# Nanobody mutations against acyl-CoA thioesterase

The target is acyl-CoA thioesterase from Actinomycetota: MRVAWVDTDAGGRIHFTAAFRWAEAAETALRRRLGLLEGWADYPRRRVEAEYRAVLRFEDELTVRIRPERVGRTSITWAWEVLRGEELCVDGRHTVVHVDQEGRPAPLPDRVREGLG

The starting nanobody, numbered sequentially along its chain: EVQLVESGGGLVQAGGSLRLSCAASGFTFSKSLMYWYRQAPGKQRVVVASITKRGSTYYSNSVKGRFTISRDNAKNTVYLQMNSLKPEDTAVYYCARFTFKGGELIDHWGQGTQVTVSS

In silico complex, binder last:
């Protein structure tokens, strides 16, 4: 994929939030590939973090890699990387929590836990 | 080496039935989540069904009530019973398994078996 104009800030670098959108898209694509999209709207974010290592600019070609780093009883921590070629430009994590209808943490469905664990 | 070998495909009339088999080797089958995917002409591979090591099943909306996934751990085999077949079910059907190794997703696919449903 390529850095779009909308992904940049006034300084000509990526907006600091752009990598989180790319990581979310990668998570969704992985869950789709594994048949794990049912109920995915019930996984609000609890924590996000990122380390910015190299500057990304408009029209840079990038690859996003994502993996399940930890699969807990009610939560999943995703680790992700944004690469330009082989250069690691941004890496980070986000934690999602499976919730019930009242917004309370609930156990991960078995096929989610087995499919990611 | 992981090997997945599908069989049981063929030509069938609409409303008919087929049973697909996937013989597995090279991993601990009884502890693995197993999948059936299909790929219609000109389309991407999509999940049809899955079965957990404990026997819990998942089906895509397009096949719920018509298809049944099952497993026989003694034979290292996963099955897909396909009933009430429709022309829209025409596809190559693949058995699949996924693992995460060193943080990378490793996918294993069979060669696929053709299912053709004539109207």
């Amino acid at each position: 994929m390529r850095v779009a104009w909308v992904d940049t800030d006034a300084g000509g670098r990526i907006h600091f939030t752009a990598a989180f959108r790319w990581a979310e898209a990668a998570e969704t694509a992985l869950r789709r590939r594994l048949g794990l999209l049912e109920g995915w709207a019930d996984y609000p974010r609890r924590r996000v973090e990122a380390e910015y290592r190299a500057v990304l600019r408009f029209e840079d070609e990038l690859t996003v890699r994502i993996r399940p780093e930890r699969v807990g009883r009610t939560s999943i921590t995703w680790a992700w990387e944004v690469l330009r070629g082989e250069e690691l430009c941004v890496d980070g994590r986000h934690t999602v929590v499976h919730v019930d209808q009242e917004g309370r943490p609930a156990p991960l469905p078995d096929r989610v836990r087995e499919g990611l664990g | 080496e992981v090997q997945l070998v599908e069989s049981g495909g063929g030509l069938v009339q609409a409303g008919g039935s087929l049973r697909l088999s996937c013989a597995a080797s090279g991993f601990t089958f009884s502890k693995s989540l197993m999948y059936w995917y299909r790929q219609a002409p000109g389309k991407q591979r999509v999940v049809v069904a899955s079965i957990t090591k404990r026997g819990s099943t998942y089906y895509s909306n397009s096949v719920k009530g018509r298809f049944t996934i099952s497993r026989d751990n003694a034979k290292n085999t996963v099955y897909l019973q396909m009933n009430s077949l429709k022309p829209e079910d025409t596809a190559v059907y693949y058995c699949a398994r996924f693992t995460f190794k060193g943080g990378e997703l490793i996918d294993h696919w069979g060669q696929g078996t053709q299912v053709t449903v004539s109207s």

All structures and binding changes described here come from computation, not experiment.

## Leu33Ala/Gly103Glu

The first candidate changes two binder residues: Leu33 in CDR1, which rests against target Glu114, and Gly103 in CDR3, which grazes target Arg67. Predicted binding is much weaker, so the starting design remains the template, the best design so far.

No reliable bound arrangement emerges. Lost packing at position 33 or added bulk at position 103 could be responsible, and this pair cannot separate the two.

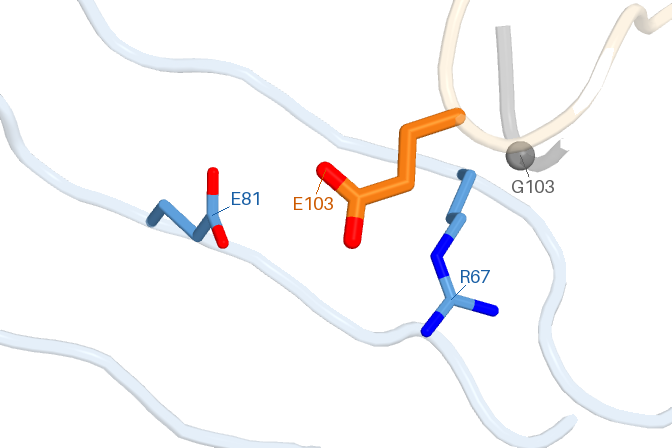
Gly103Glu beside target Arg67 and Glu81, with the old side chain in gray, the new one in orange and target residues in blue. Only one of the repeated predictions is pictured each time, with dashes for its possible hydrogen bonds; a bond that most other predictions lack is treated as absent in the text.

## Glu104Ser

Binder Glu104 in CDR3 has no lasting contact with the target. With serine there, predicted binding is about the same, and the template stays. Serine makes no stable contact either, suggesting that the charge here contributes little.

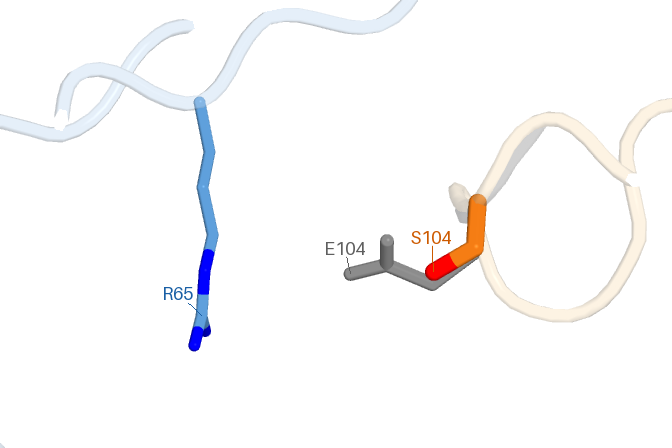
Glu104Ser, shown with target Arg65.

## Phe100Val

In CDR3, binder Phe100 lies against a hydrophobic patch of target Leu30, Leu34, Pro68 and Leu116. Valine makes predicted binding far weaker and is dropped.

The candidate cannot be placed confidently on the target. A short, branched side chain probably cannot cover the surface that the aromatic ring spans.

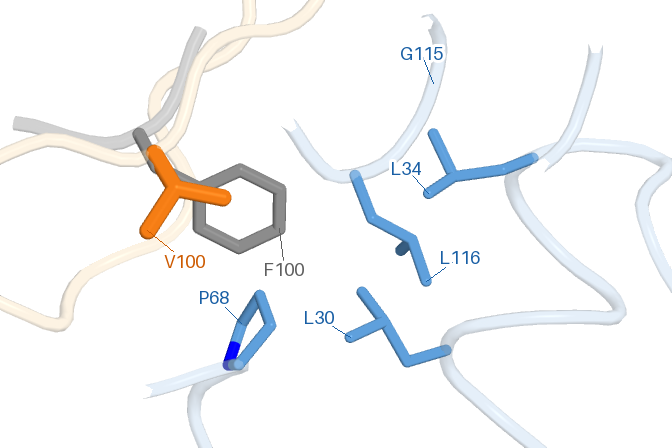
Phe100Val among target Leu30, Leu34, Pro68, Gly115 and Leu116.

## Asp107Asn

This mutation neutralizes binder Asp107, a CDR3 residue that forms a salt bridge with target Arg33. Predicted binding hardly moves, and the template keeps aspartate.

Asn107 has no persistent partner, and binder Leu105 also loses its contact with target Arg33. The salt bridge as aspartate makes it seems to be worth little, perhaps because pairing the charges only just repays the cost of removing their water.

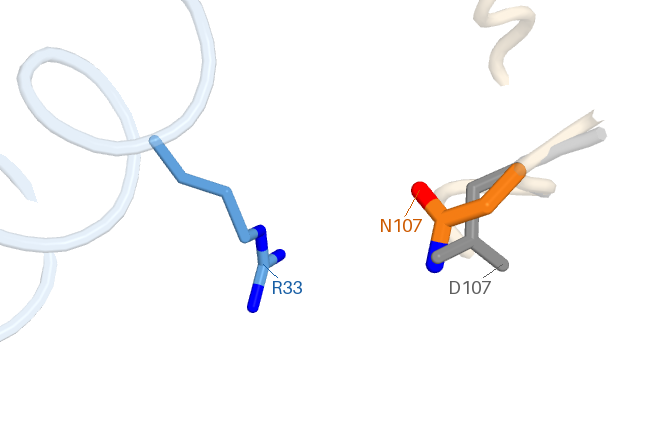
Asp107Asn beside target Arg33.

## Lys53Asn

Binder Lys53 in CDR2 lies against target Glu114 and hydrogen-bonds to it through its own backbone. The asparagine candidate has weaker predicted binding and is set aside.

Its position on the target is uncertain. Asparagine could in principle make the same backbone bond, so the loss may reflect lysine's length or its positive charge near the glutamate.

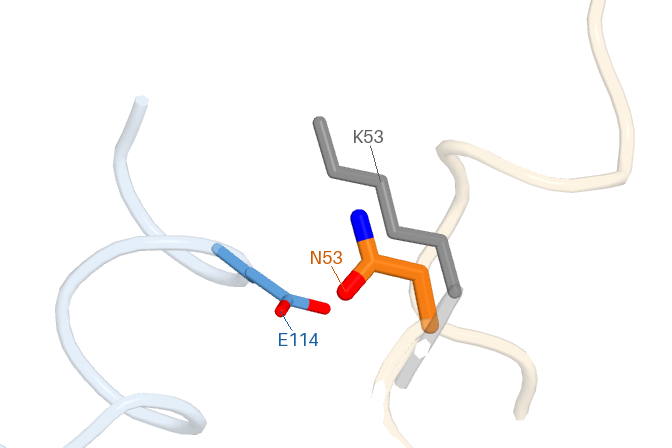
Lys53Asn beside target Glu114.

## Lys53Tyr

Here tyrosine replaces the same binder lysine next to target Glu114. Predicted binding is much weaker than the template's, and Lys53 stays.

Again there is no dependable model of the complex. With both a small polar residue and a large aromatic one faring poorly, the site appears to prefer a flexible, positively charged chain.

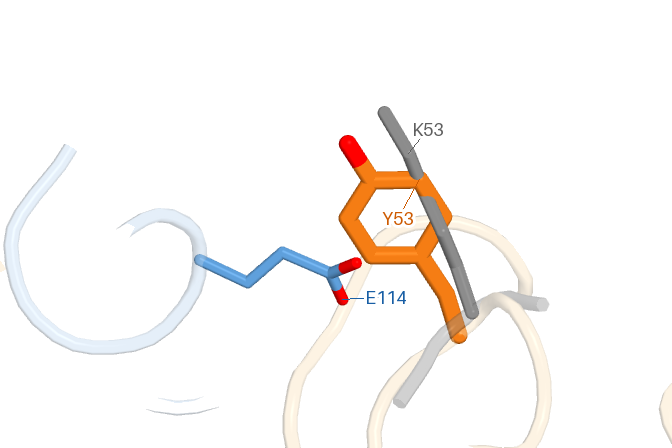
Lys53Tyr beside target Glu114.

## Glu104Ile

Binder Glu104, which has no regular partner on the target, becomes a hydrophobic isoleucine. Predicted binding is essentially unchanged, and the mutation is not kept.

Isoleucine also stays out of the interface. Charged, polar and hydrophobic residues all behave alike here, probably because none engages the target.

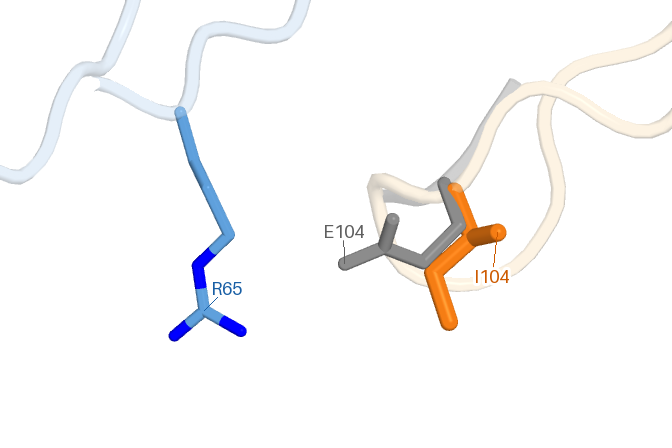
Glu104Ile, shown with target Arg65.

## Leu33Ser

This candidate changes only binder Leu33, which leans on target Glu114. The result is far weaker predicted binding, so leucine is retained.

No trustworthy binding geometry is found. Leucine likely covers the nonpolar stem of the glutamate, which serine is too small and polar to do. Shortening this residue could therefore explain the Leu33Ala/Gly103Glu result, though that does not show Gly103Glu to be harmless.

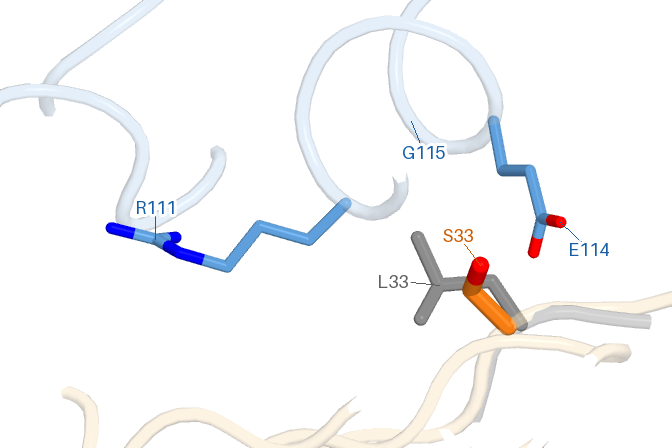
Leu33Ser with target Arg111, Glu114 and Gly115.

## Phe100Trp

Tryptophan takes the place of binder Phe100 over target Leu30, Leu34, Pro68 and Leu116. Predicted binding is stronger, and this candidate becomes the template.

Trp100 still touches target Leu30, Pro68 and Leu116, trades Leu34 for Arg67, and hydrogen-bonds to the backbone of Gly115. Elsewhere, binder Arg54 gains a salt bridge with target Asp110. The indole plausibly suits this patch because it combines a broad nonpolar face with an NH that can reach a backbone carbonyl.

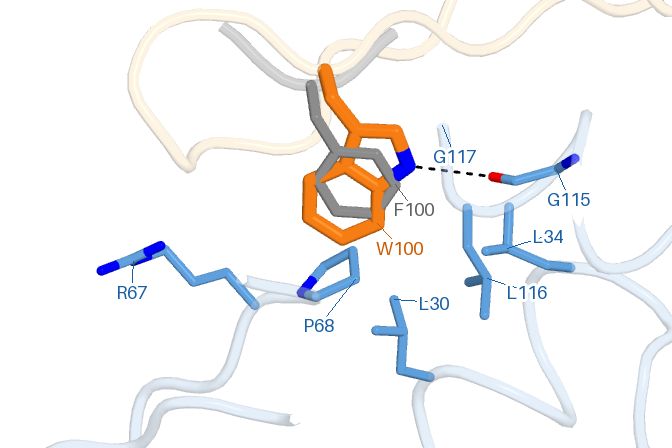
Phe100Trp among target Leu30, Leu34, Arg67, Pro68, Gly115 and Leu116.

## Tyr35Leu

Binder Tyr35 in CDR1 hydrogen-bonds to the backbone of target Leu34. Changing it to leucine weakens predicted binding, and the Phe100Trp template stands.

Leu35 only brushes target Leu34 and Gly35, and the bridge from binder Arg54 to target Asp110 disappears. Binder Tyr58 and Phe98 pick up contacts with target Glu38 and Arg33, respectively, but these apparently do not make up for tyrosine's reach and hydroxyl group.

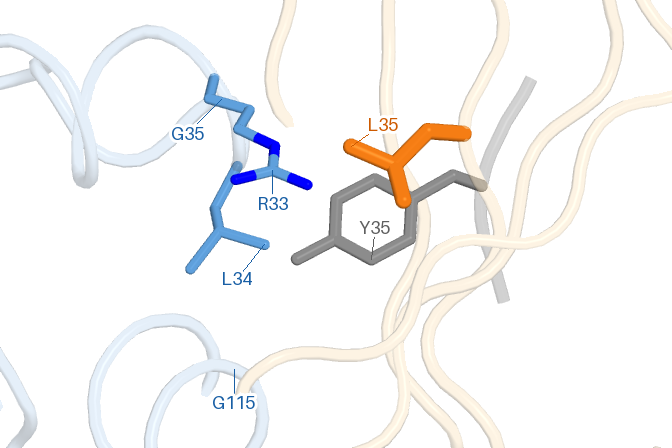
Tyr35Leu with target Arg33, Leu34, Gly35 and Gly115.

## Met34Leu

Binder Met34 sits in CDR1 without consistently touching the target. Leucine leaves predicted binding about level, so the template is unchanged. It too makes no lasting contact, likely because this position usually faces the nanobody's core.

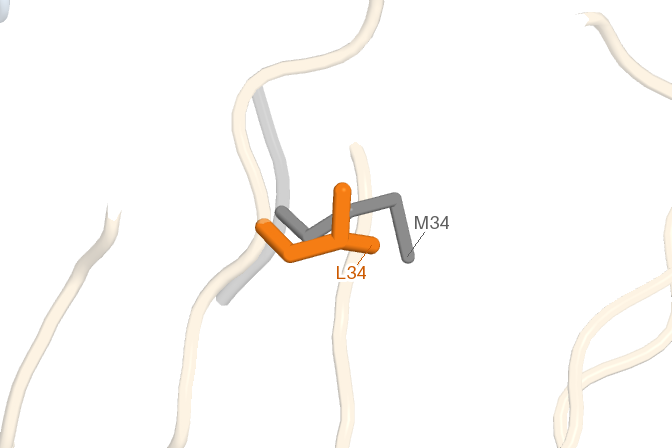
Met34Leu, with no target residue near enough to be drawn.

## Ser56Thr/Phe98His

Binder Ser56 in CDR2 hydrogen-bonds to target Asp110, while binder Phe98 in CDR3 rests on target Leu34. Together the two mutations give stronger predicted binding, and both join Trp100 in the template.

Thr56 only skims target Asp110, and His98 keeps the contact with target Leu34. Binder Tyr58 now meets target Gly35, and binder Arg54 no longer sits close to the like-charged target Arg113. Relief of that repulsion may help, but the contacts at the mutated positions do not explain the gain, and neither mutation can be credited alone.

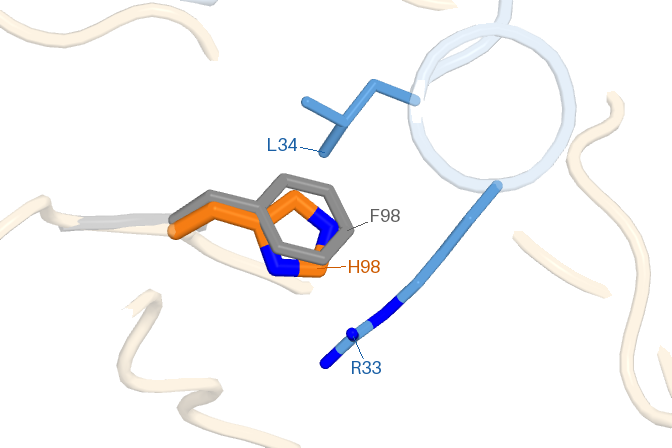
Phe98His beside target Arg33 and Leu34.

## Trp100Ile

Binder Trp100 covers target Leu30, Arg67, Pro68 and Leu116 and bonds to the backbone of Gly115. With isoleucine, predicted binding is much weaker, so tryptophan stays.

Ile100 reaches only target Pro68 and Leu116, and the hydrogen bond is gone. Together with the valine result, this suggests that hydrophobicity is not enough and that the patch calls for a large, flat ring.

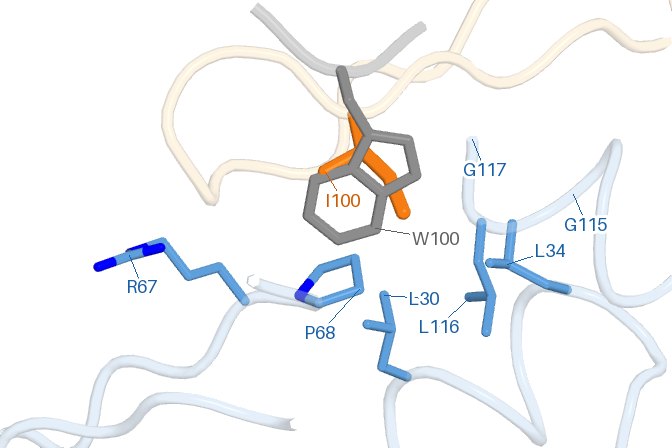
Trp100Ile among target Leu30, Leu34, Arg67, Pro68, Gly115 and Leu116.

## Tyr58Phe/Leu105Thr

Binder Tyr58 in CDR2 contacts target Gly35 and Arg111, and binder Leu105 in CDR3 lies against target Arg33 and Leu34. The double mutation weakens predicted binding sharply, and neither change is carried forward.

Phe58 keeps target Arg111 but exchanges Gly35 for Glu38. Thr105 hydrogen-bonds to target Arg33 in place of leucine's packing. The cost could come from the missing tyrosine hydroxyl, the reduced nonpolar contact at position 105, or both.

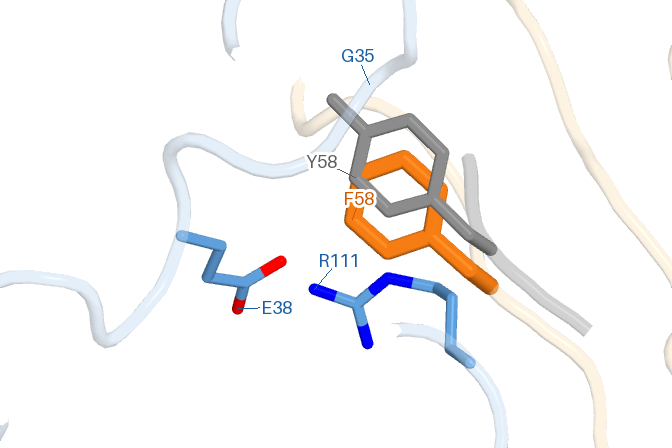
Tyr58Phe with target Gly35, Glu38 and Arg111.

## Asp107Glu

Binder Asp107, the salt-bridge partner of target Arg33, is lengthened by a methylene group. Predicted binding comes out stronger, and Glu107 enters the template.

Glutamate makes the same salt bridge, so the contacts alone do not account for the difference. Its extra reach may let the charges pair with better geometry, which would also fit the small cost of losing aspartate's bridge in Asp107Asn.

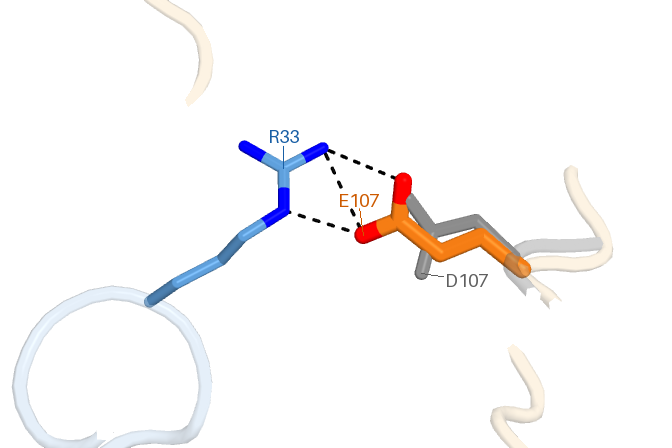
Asp107Glu beside target Arg33.

## Gly103Ser

Serine adds a side chain at binder Gly103, which lightly touches target Arg67. This candidate's predicted binding is weaker, and the template keeps glycine.

Ser103 sits more fully against target Arg67, so lost contact is not the explanation. Glycine may allow a CDR3 backbone shape that other residues adopt less easily.

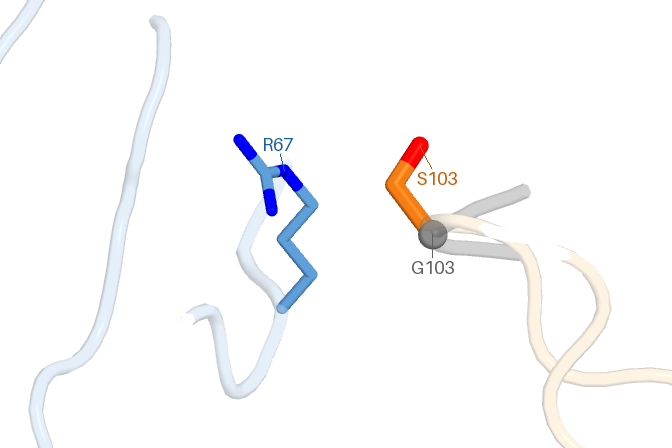
Gly103Ser beside target Arg67.

## Ser56Thr/Phe98His/Phe100Trp/Asp107Glu

The best design overall carries these four mutations: EVQLVESGGGLVQAGGSLRLSCAASGFTFSKSLMYWYRQAPGKQRVVVASITKRGTTYYSNSVKGRFTISRDNAKNTVYLQMNSLKPEDTAVYYCARHTWKGGELIEHWGQGTQVTVSS

Its predicted binding is far stronger than that of the starting nanobody, and confidence in the modelled interface is moderate.

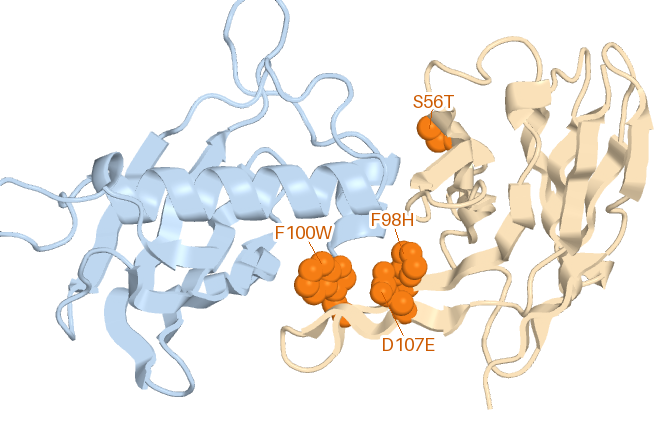
The whole final complex, with the target in pale blue, the binder in pale orange and side chains that differ from the start as orange spheres.

## What the target wants from a binder

The predictions favor a large aromatic residue at binder position 100. Tryptophan is the best of those tried, covering the patch around target Leu30, Pro68 and Leu116 while bonding to the backbone of Gly115. Around target Glu114, they favor the binder's nonpolar Leu33 and long, positive Lys53, with Thr52 packed alongside.

Along target Arg33 to Gly35, the preferred binder residues are glutamate at 107 for the salt bridge and tyrosine at 35, which in the final model packs against target Leu34. Binder His98 and framework Tyr37 also contact this stretch. Binder Thr56 and His98 are supported only as a pair, as is keeping Tyr58 and Leu105.

Binder positions 34 and 104 tolerate the mutations tried but offer no predicted gain. The predictions argue against branched aliphatic residues at binder position 100, small residues at 33, asparagine or tyrosine at 53, leucine at 35, and replacing the glycine at 103.